Q: The target is a Cache domain-containing protein from Acidobacteriota, with this sequence: MSLRSILTITAICLAGTLQAQDQKPKALALVKEAVAFAKKNGKEALLKETNQGQGRFHVKSGDDLYIFIYDMTGVCQAIGFQSQMVGVNRWGVKDPDGKLFLQEMISLAKTKGSGWVDYKYPNPKSGKIEAKTSYVEFLDGWMVGCGIYK

The starting design is an 82-residue minibinder: QDDFEEVKKILSGAEKDRDGIRKVFRKLFASPISEDAAKQFVKDLLKVITDKDDKKRLRKIFKKQAGKDLDSFVHFLALRLN

The predicted pose of the binder on its target:
């Protein structure tokens, strides 16, 4: 095994790590954009732009960023990737480590206004359950969030 | 790959079972993200499929996936269908 082969593997791993960390600001910015959009255009307009496939807050081709929205009881209002979840109460959902991630997100939004929650979740792009971190923010009785896969 | 596309084809063609299939997916969405929930999903799905040949094909695919990574397969299916 050559020294160049070792350096190449190290550089690829390092670049991937830096790319993942750079996406946290994008997730935060998208949530801020979604909240501002709703304050200007109304909460129903936000749901439309999140749930519709060409919507502003729906997942884009080649990307894994999307807005999700839950009310304070855990009922999905919108998810910019899979509209079949809308109307489902997901309050009791545990990730593979037993974490009640929606309860944590909703509690954080209610008590602090915003914050980050780490959990595991299916990645629609890879088809695998992966580590995810999400920025969540309170919006007038809703929790609005966006996550990145690590 | 081929297994995902075959399941997608079967479920898309099972029009008279559509309401049952939707209910099974919505139950999965409310369930823990776990192997046990994935196994229960398979059990529930096979119950609502009325065509005997489709049921047999699905059972074979899910048995194969149970020897690999059923949890990921089930949740990928749930996230990518419809």
């Amino acid at each position: 095994m050559s020294l160049r082969s070792i350096l190449t593997i190290t550089a690829i791993c390092l670049a991937g790590t830096l790319q993942a960390q750079d996406q946290k600001p994008k997730a935060l910015a998208l949530v801020k954009e979604a909240v501002a959009f709703a304050k200007k255009n109304g909460k129903e307009a936000l749901l439309k732009e999140t749930n519709q496939g060409q919507g502003r807050f729906h997942v884009k081709s080649g990307d894994d960023l999307y807005i999700f929205i839950y009310d304070m009881t855990g009922v999905c209002q919108a998810i910019g990737f899979q509209s079949q979840m809308v109307g489902v109460n997901r309050w009791g959902v545990k990730d593979p480590d037993g974490k009640l991630f929606l309860q944590e997100m909703i509690s954080l939004a209610k008590t602090k206004g915003s914050g980050w929650v780490d959990y595991k979740y299916p990645n629609p792009k890879s088809g695998k359950i992966e580590a995810k971190t999400s920025y969540v923010e309170f919006l007038d009785g809703w929790m609005v969030g966006c996550g990145i896969y690590k | 790959q081929d297994d995902f596309e075959e399941v997608k084809k079967i479920l898309s063609g099972a029009e008279k079972d559509r309401d049952g299939i939707r209910k099974v997916f919505r139950k999965l969405f409310a369930s823990p993200i776990s192997e046990d929930a994935a196994k229960q999903f398979v059990k529930d799905l096979l119950k609502v499929i009325t065509d005997k040949d489709d049921k047999k094909r699905l059972r074979k695919i899910f048995k194969k996936q149970a020897g690999k990574d059923l949890d990921s397969f089930v949740h990928f299916l749930a996230l990518r269908l419809n």

Where does it sit?

A: It spans target residues Phe81 to Phe101 and Lys120 to Ile129, largely along loops. Binder helix 2 meets the first stretch, while the following loop and helix 5 reach both. All structures and binding outcomes here are computational estimates, not measurements.

Q: What does N82Q do at the binder's tail?

A: Predicted binding is essentially unchanged, so the starting design remains the parent. Binder Asn82 grazes target Gln82 and Gln84. The replacement hydrogen-bonds through its backbone to Gln84, while binder Leu79 loses contact with target Pro124.

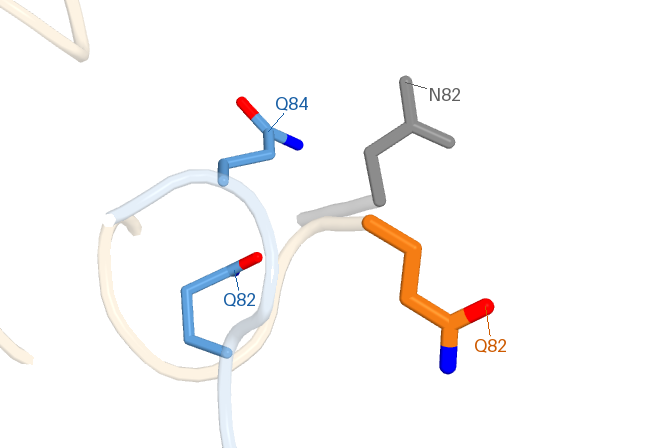
N82Q beside target Gln82 and Gln84, with the old side chain gray, the new one orange and target residues blue. Only one of the repeated predictions is pictured each time, with dashes for its possible hydrogen bonds; the text follows the consensus of the predictions, so the two can differ.

Q: And R80L, in helix 5?

A: Predicted binding is far weaker. Arginine only brushes target Pro124, and leucine makes no lasting contact. The binder shifts, and its Arg26 loses target Gln84, Val86 and Val88. The local contacts do not explain why.

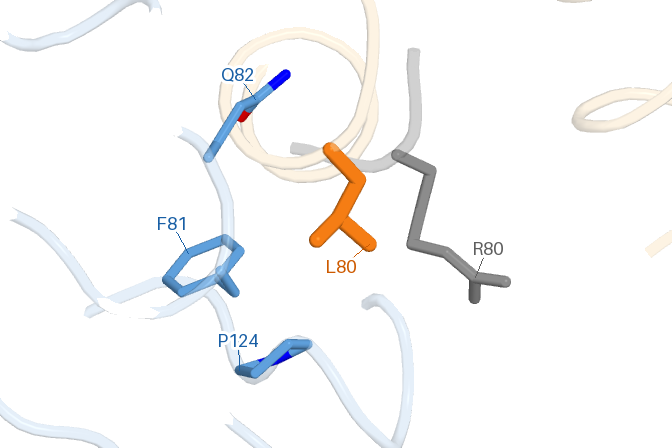
R80L near target Phe81, Gln82 and Pro124.

Q: How does R26K/H75Q fare?

A: It is predicted to diminish binding sharply. In helix 2, lysine loses arginine's hydrogen bonds to the backbone of target Gln84 and Val86, and its packing against Val88. In helix 5, position 75 trades target Pro122 for Val93. Neither edit can be blamed alone.

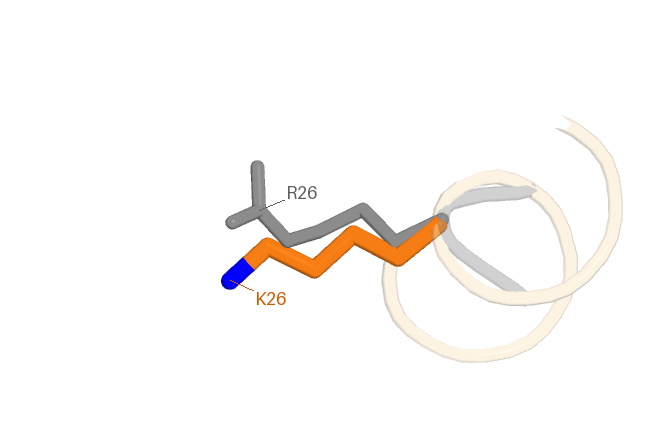
R26K, with the old binder laid onto the new pose.

Q: What about D71I, in helix 5?

A: It is predicted to boost binding, and this mutant becomes the parent. Both side chains rest against target Ile129, which may prefer an uncharged neighbor. Binder Ser72 gains a hydrogen bond to Ile129's backbone and binder Phe76 reaches target Pro124, although binder Ile33 and Leu79 lose some packing.

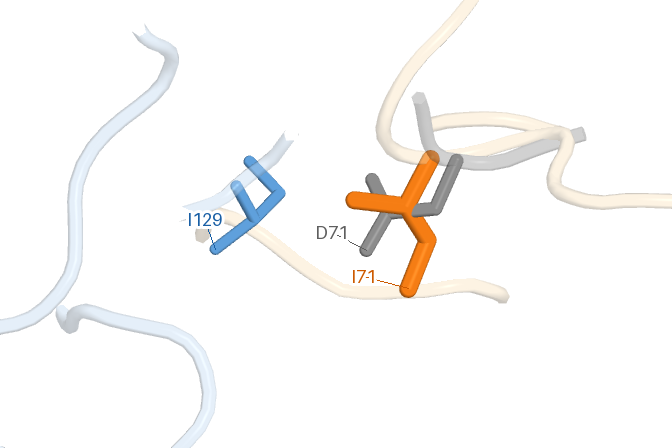
D71I beside target Ile129.

Q: What happens with A30S/S31K, where helix 2 ends?

A: Predicted binding is much weaker. Both original residues skim target Val93, and the alanine also skims Val88 and Asn89. Larger, more polar replacements may fit poorly, but the mutant cannot be placed reliably.

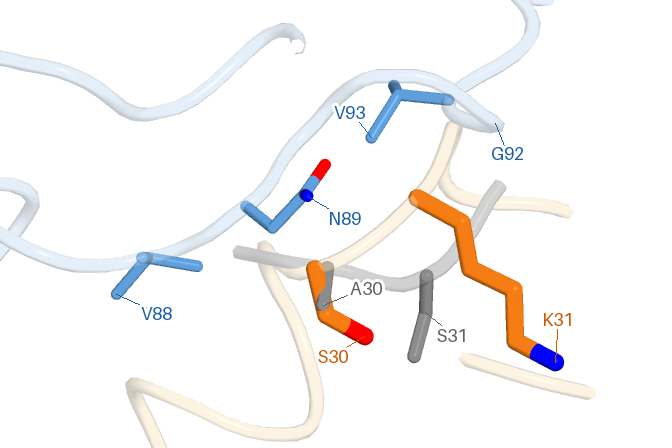
A30S/S31K laid onto the parent's pose, near target Val88, Asn89 and Val93.

Q: And I71N?

A: Predicted binding holds level, and the parent keeps Ile71. Asparagine still lies against target Ile129. This suggests that the earlier gain comes from removing aspartate's charge more than from adding a hydrophobic group.

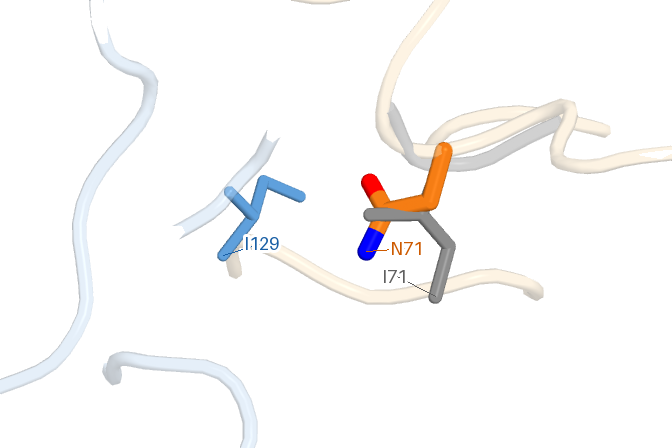
I71N beside target Ile129.

Q: What does I33P do in the loop after helix 2?

A: It is predicted to diminish binding greatly. Binder Ile33 nestles against target Asp95, Pro96 and Tyr121 and shares a backbone hydrogen bond with Lys94. Proline restricts the backbone and lacks an amide hydrogen, which could spoil that fit, though the mutant's placement is uncertain.

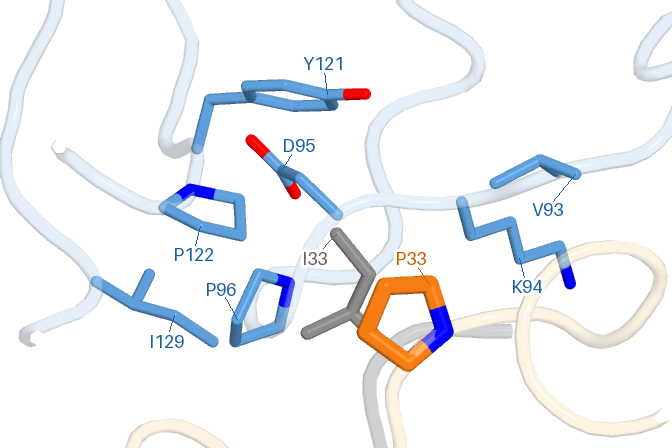
I33P among target Lys94, Asp95, Pro96 and Tyr121.

Q: How about R26F/A30I?

A: Predicted binding is far weaker, with no dependable arrangement of the complex. Phenylalanine cannot reproduce arginine's hydrogen bonds, and isoleucine may crowd target Val88, Asn89 and Val93. Either edit could be responsible.

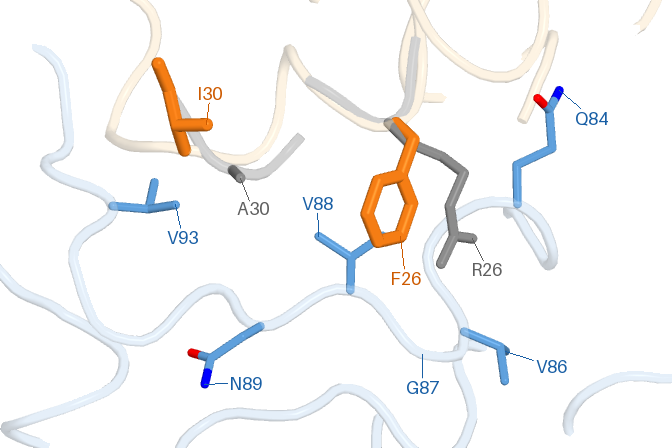
R26F/A30I laid onto the parent's pose, near target Gln84, Val86, Val88 and Val93.

Q: And R26K/I33D?

A: This pair is predicted to diminish binding severely, and its contacts are unresolved. Aspartate puts a negative charge where isoleucine meets target Asp95, Pro96 and Tyr121, a plausible mismatch. Its effect cannot be separated from that of replacing binder Arg26.

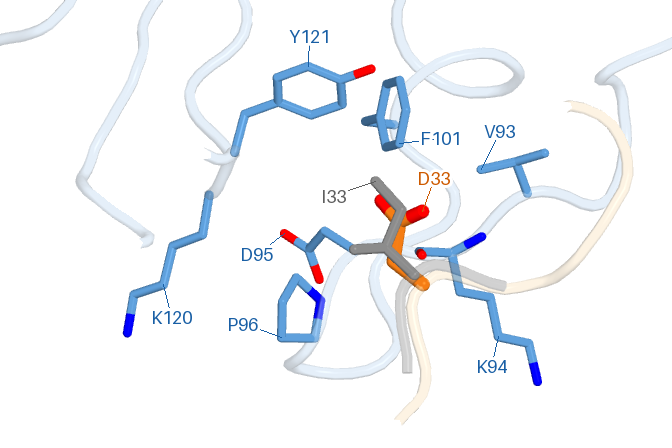
I33D among target Asp95, Pro96, Phe101 and Tyr121.

Q: What comes of I71L/L79K, both in helix 5?

A: Predicted binding is much weaker, and the binder has no convincing placement. Position 71 stays hydrophobic, whereas lysine brings charge to a position that covers target Phe81 and Pro122. That makes L79K the likelier cause on chemical grounds, though it is not isolated.

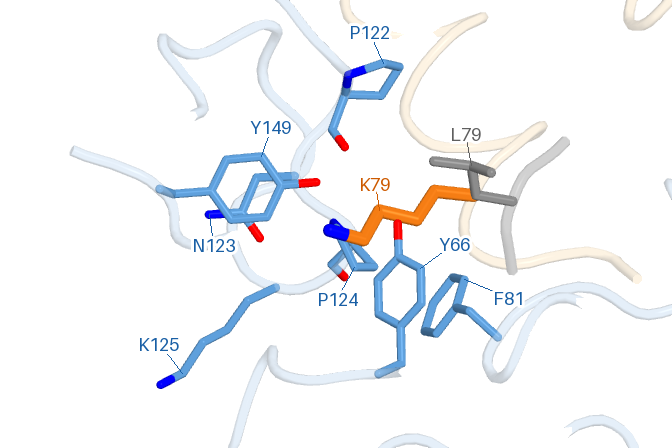
L79K laid onto the parent's pose, near target Phe81, Pro122 and Pro124.

Q: What about F25G/D69L?

A: Predicted binding is weaker. Binder Phe25 in helix 2 and Asp69 in a loop lightly touch target Gln84 and Lys128, respectively, and neither replacement holds a contact. Elsewhere, binder Arg22 gains target Gln84 while binder Leu79 loses target Pro122. Glycine might also loosen the helix.

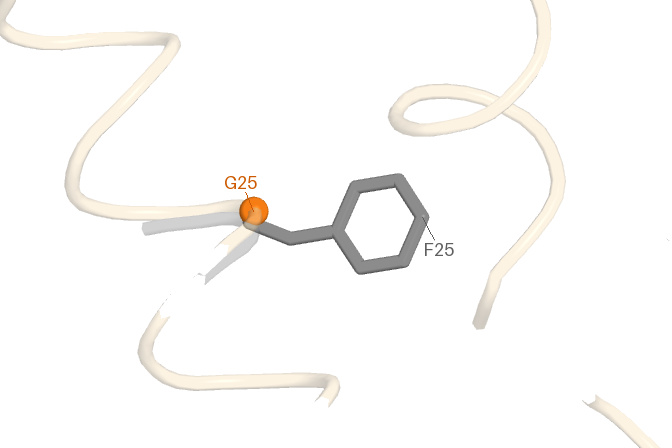
F25G, with the old binder laid onto the new pose.

Q: How does F29Y fare in helix 2?

A: The added hydroxyl is predicted to diminish binding sharply. The residue keeps target Gln84, Met85 and its backbone hydrogen bond to Arg90, but trades Gln82 for Val88. Binder Leu79 and Leu81 lose their backbone hydrogen bonds to target Gln82, suggesting that the disturbance spreads.

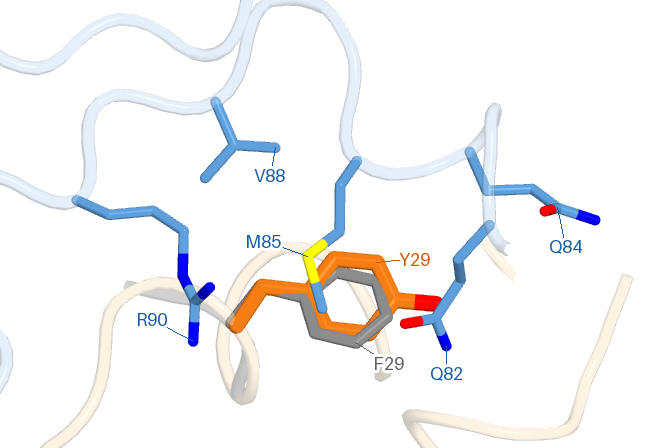
F29Y among target Gln82, Gln84, Met85, Val88 and Arg90.

Q: And R26G/F29W?

A: Predicted binding is far weaker, and the geometry is unreliable. Glycine removes the side chain that reaches target Gln84, Val86 and Val88, while tryptophan may be too bulky beside Gln82 and Met85. Their separate effects are unknown.

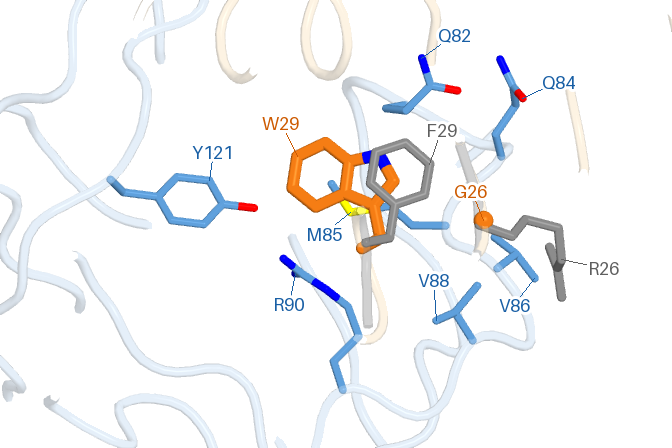
R26G/F29W laid onto the parent's pose, near target Gln82, Gln84, Met85 and Val88.

Q: What does I71N/F76V do?

A: Predicted binding is much stronger, making this mutant the parent. Binder Asn71 stays against target Ile129. Further along helix 5, phenylalanine meets target Pro124 and Gly127, whereas valine meets Pro122, Gly127 and Lys128. Binder Ile33 gains target Phe101 and Pro122, and binder Leu79 gains target Tyr121. Since I71N alone is neutral, F76V probably drives the gain, perhaps because a smaller side chain lets the helix settle closer.

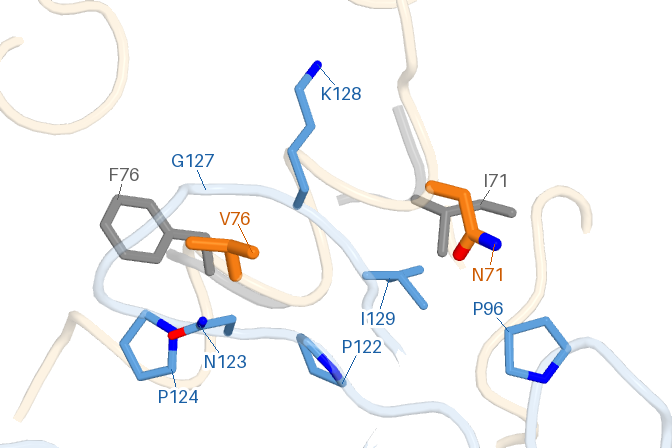
I71N/F76V beside target Pro122, Pro124, Gly127, Lys128 and Ile129.

Q: How about R26T/R80I?

A: Predicted binding is about the same, so the parent stays. Threonine gives up the hydrogen bonds to target Gln84 and Val86 and only brushes Val88. The parent's Arg80 now lies against target Pro124 and hydrogen-bonds to its backbone, whereas isoleucine just grazes Pro124 and Phe81. The contacts do not explain this tolerance, but neither arginine appears essential in this parent.

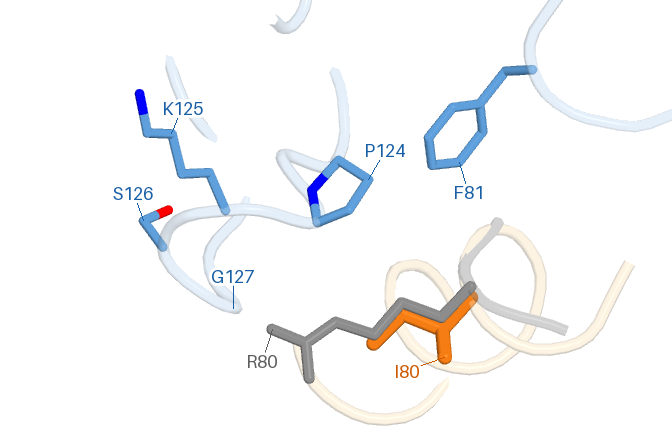
R80I near target Phe81 and Pro124.

Q: And L79V/R80E?

A: Together they are predicted to diminish binding greatly. The shorter valine keeps target Pro122 and Pro124 but loses Phe81 and Tyr121, and glutamate loses arginine's hydrogen bond to Pro124. Either loss may matter, and a new salt bridge between binder Asp69 and target Lys128 does not compensate.

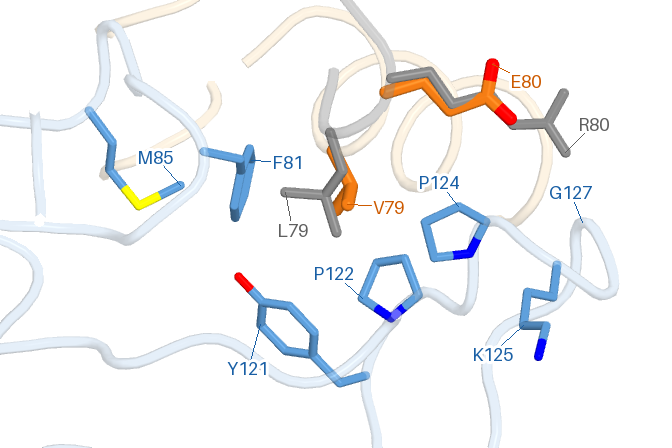
L79V/R80E near target Phe81, Tyr121, Pro122 and Pro124.

Q: What happens with D19E/P32E?

A: Predicted binding hardly moves, and neither edit is kept. Position 19 in helix 2 has no lasting target contact either way. Loop position 32 skims target Lys94, adding Val93 as glutamate. Both positions seem peripheral.

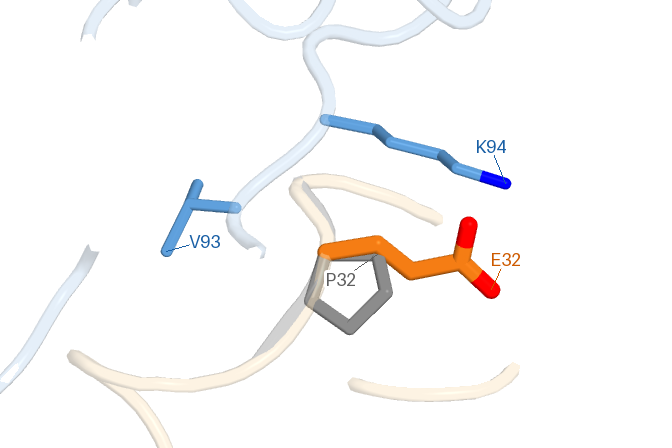
P32E beside target Val93 and Lys94.

Q: Which design ranks best overall?

A: The one carrying D71N/F76V relative to the start, with far stronger predicted binding: QDDFEEVKKILSGAEKDRDGIRKVFRKLFASPISEDAAKQFVKDLLKVITDKDDKKRLRKIFKKQAGKDLNSFVHVLALRLN

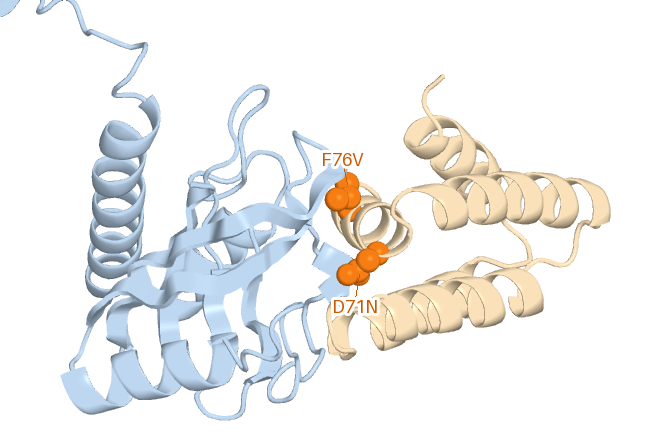
The final complex, with the target pale blue, the binder pale orange and the D71N/F76V side chains as orange spheres.

Q: What does this target want from a binder?

A: The predictions favor well-fitted hydrophobic side chains: binder Phe29 against target Gln82, Gln84 and Met85, binder Ile33 among target Pro96, Phe101 and Tyr121, and binder Leu79 across target Phe81, Tyr121 and Pro122. They also favor a compact valine at binder position 76 and an uncharged residue at 71. Binder Arg26, Ser72 and Arg80 add hydrogen bonds to the target backbone, though the arginines can give way together to threonine and isoleucine.

The predictions disfavor tyrosine at binder position 29, proline at 33 and, in the starting design, leucine at 80. Charge at 33 or 79, a shorter side chain at 79 and extra bulk at 30 also look risky, but that evidence comes only from paired edits.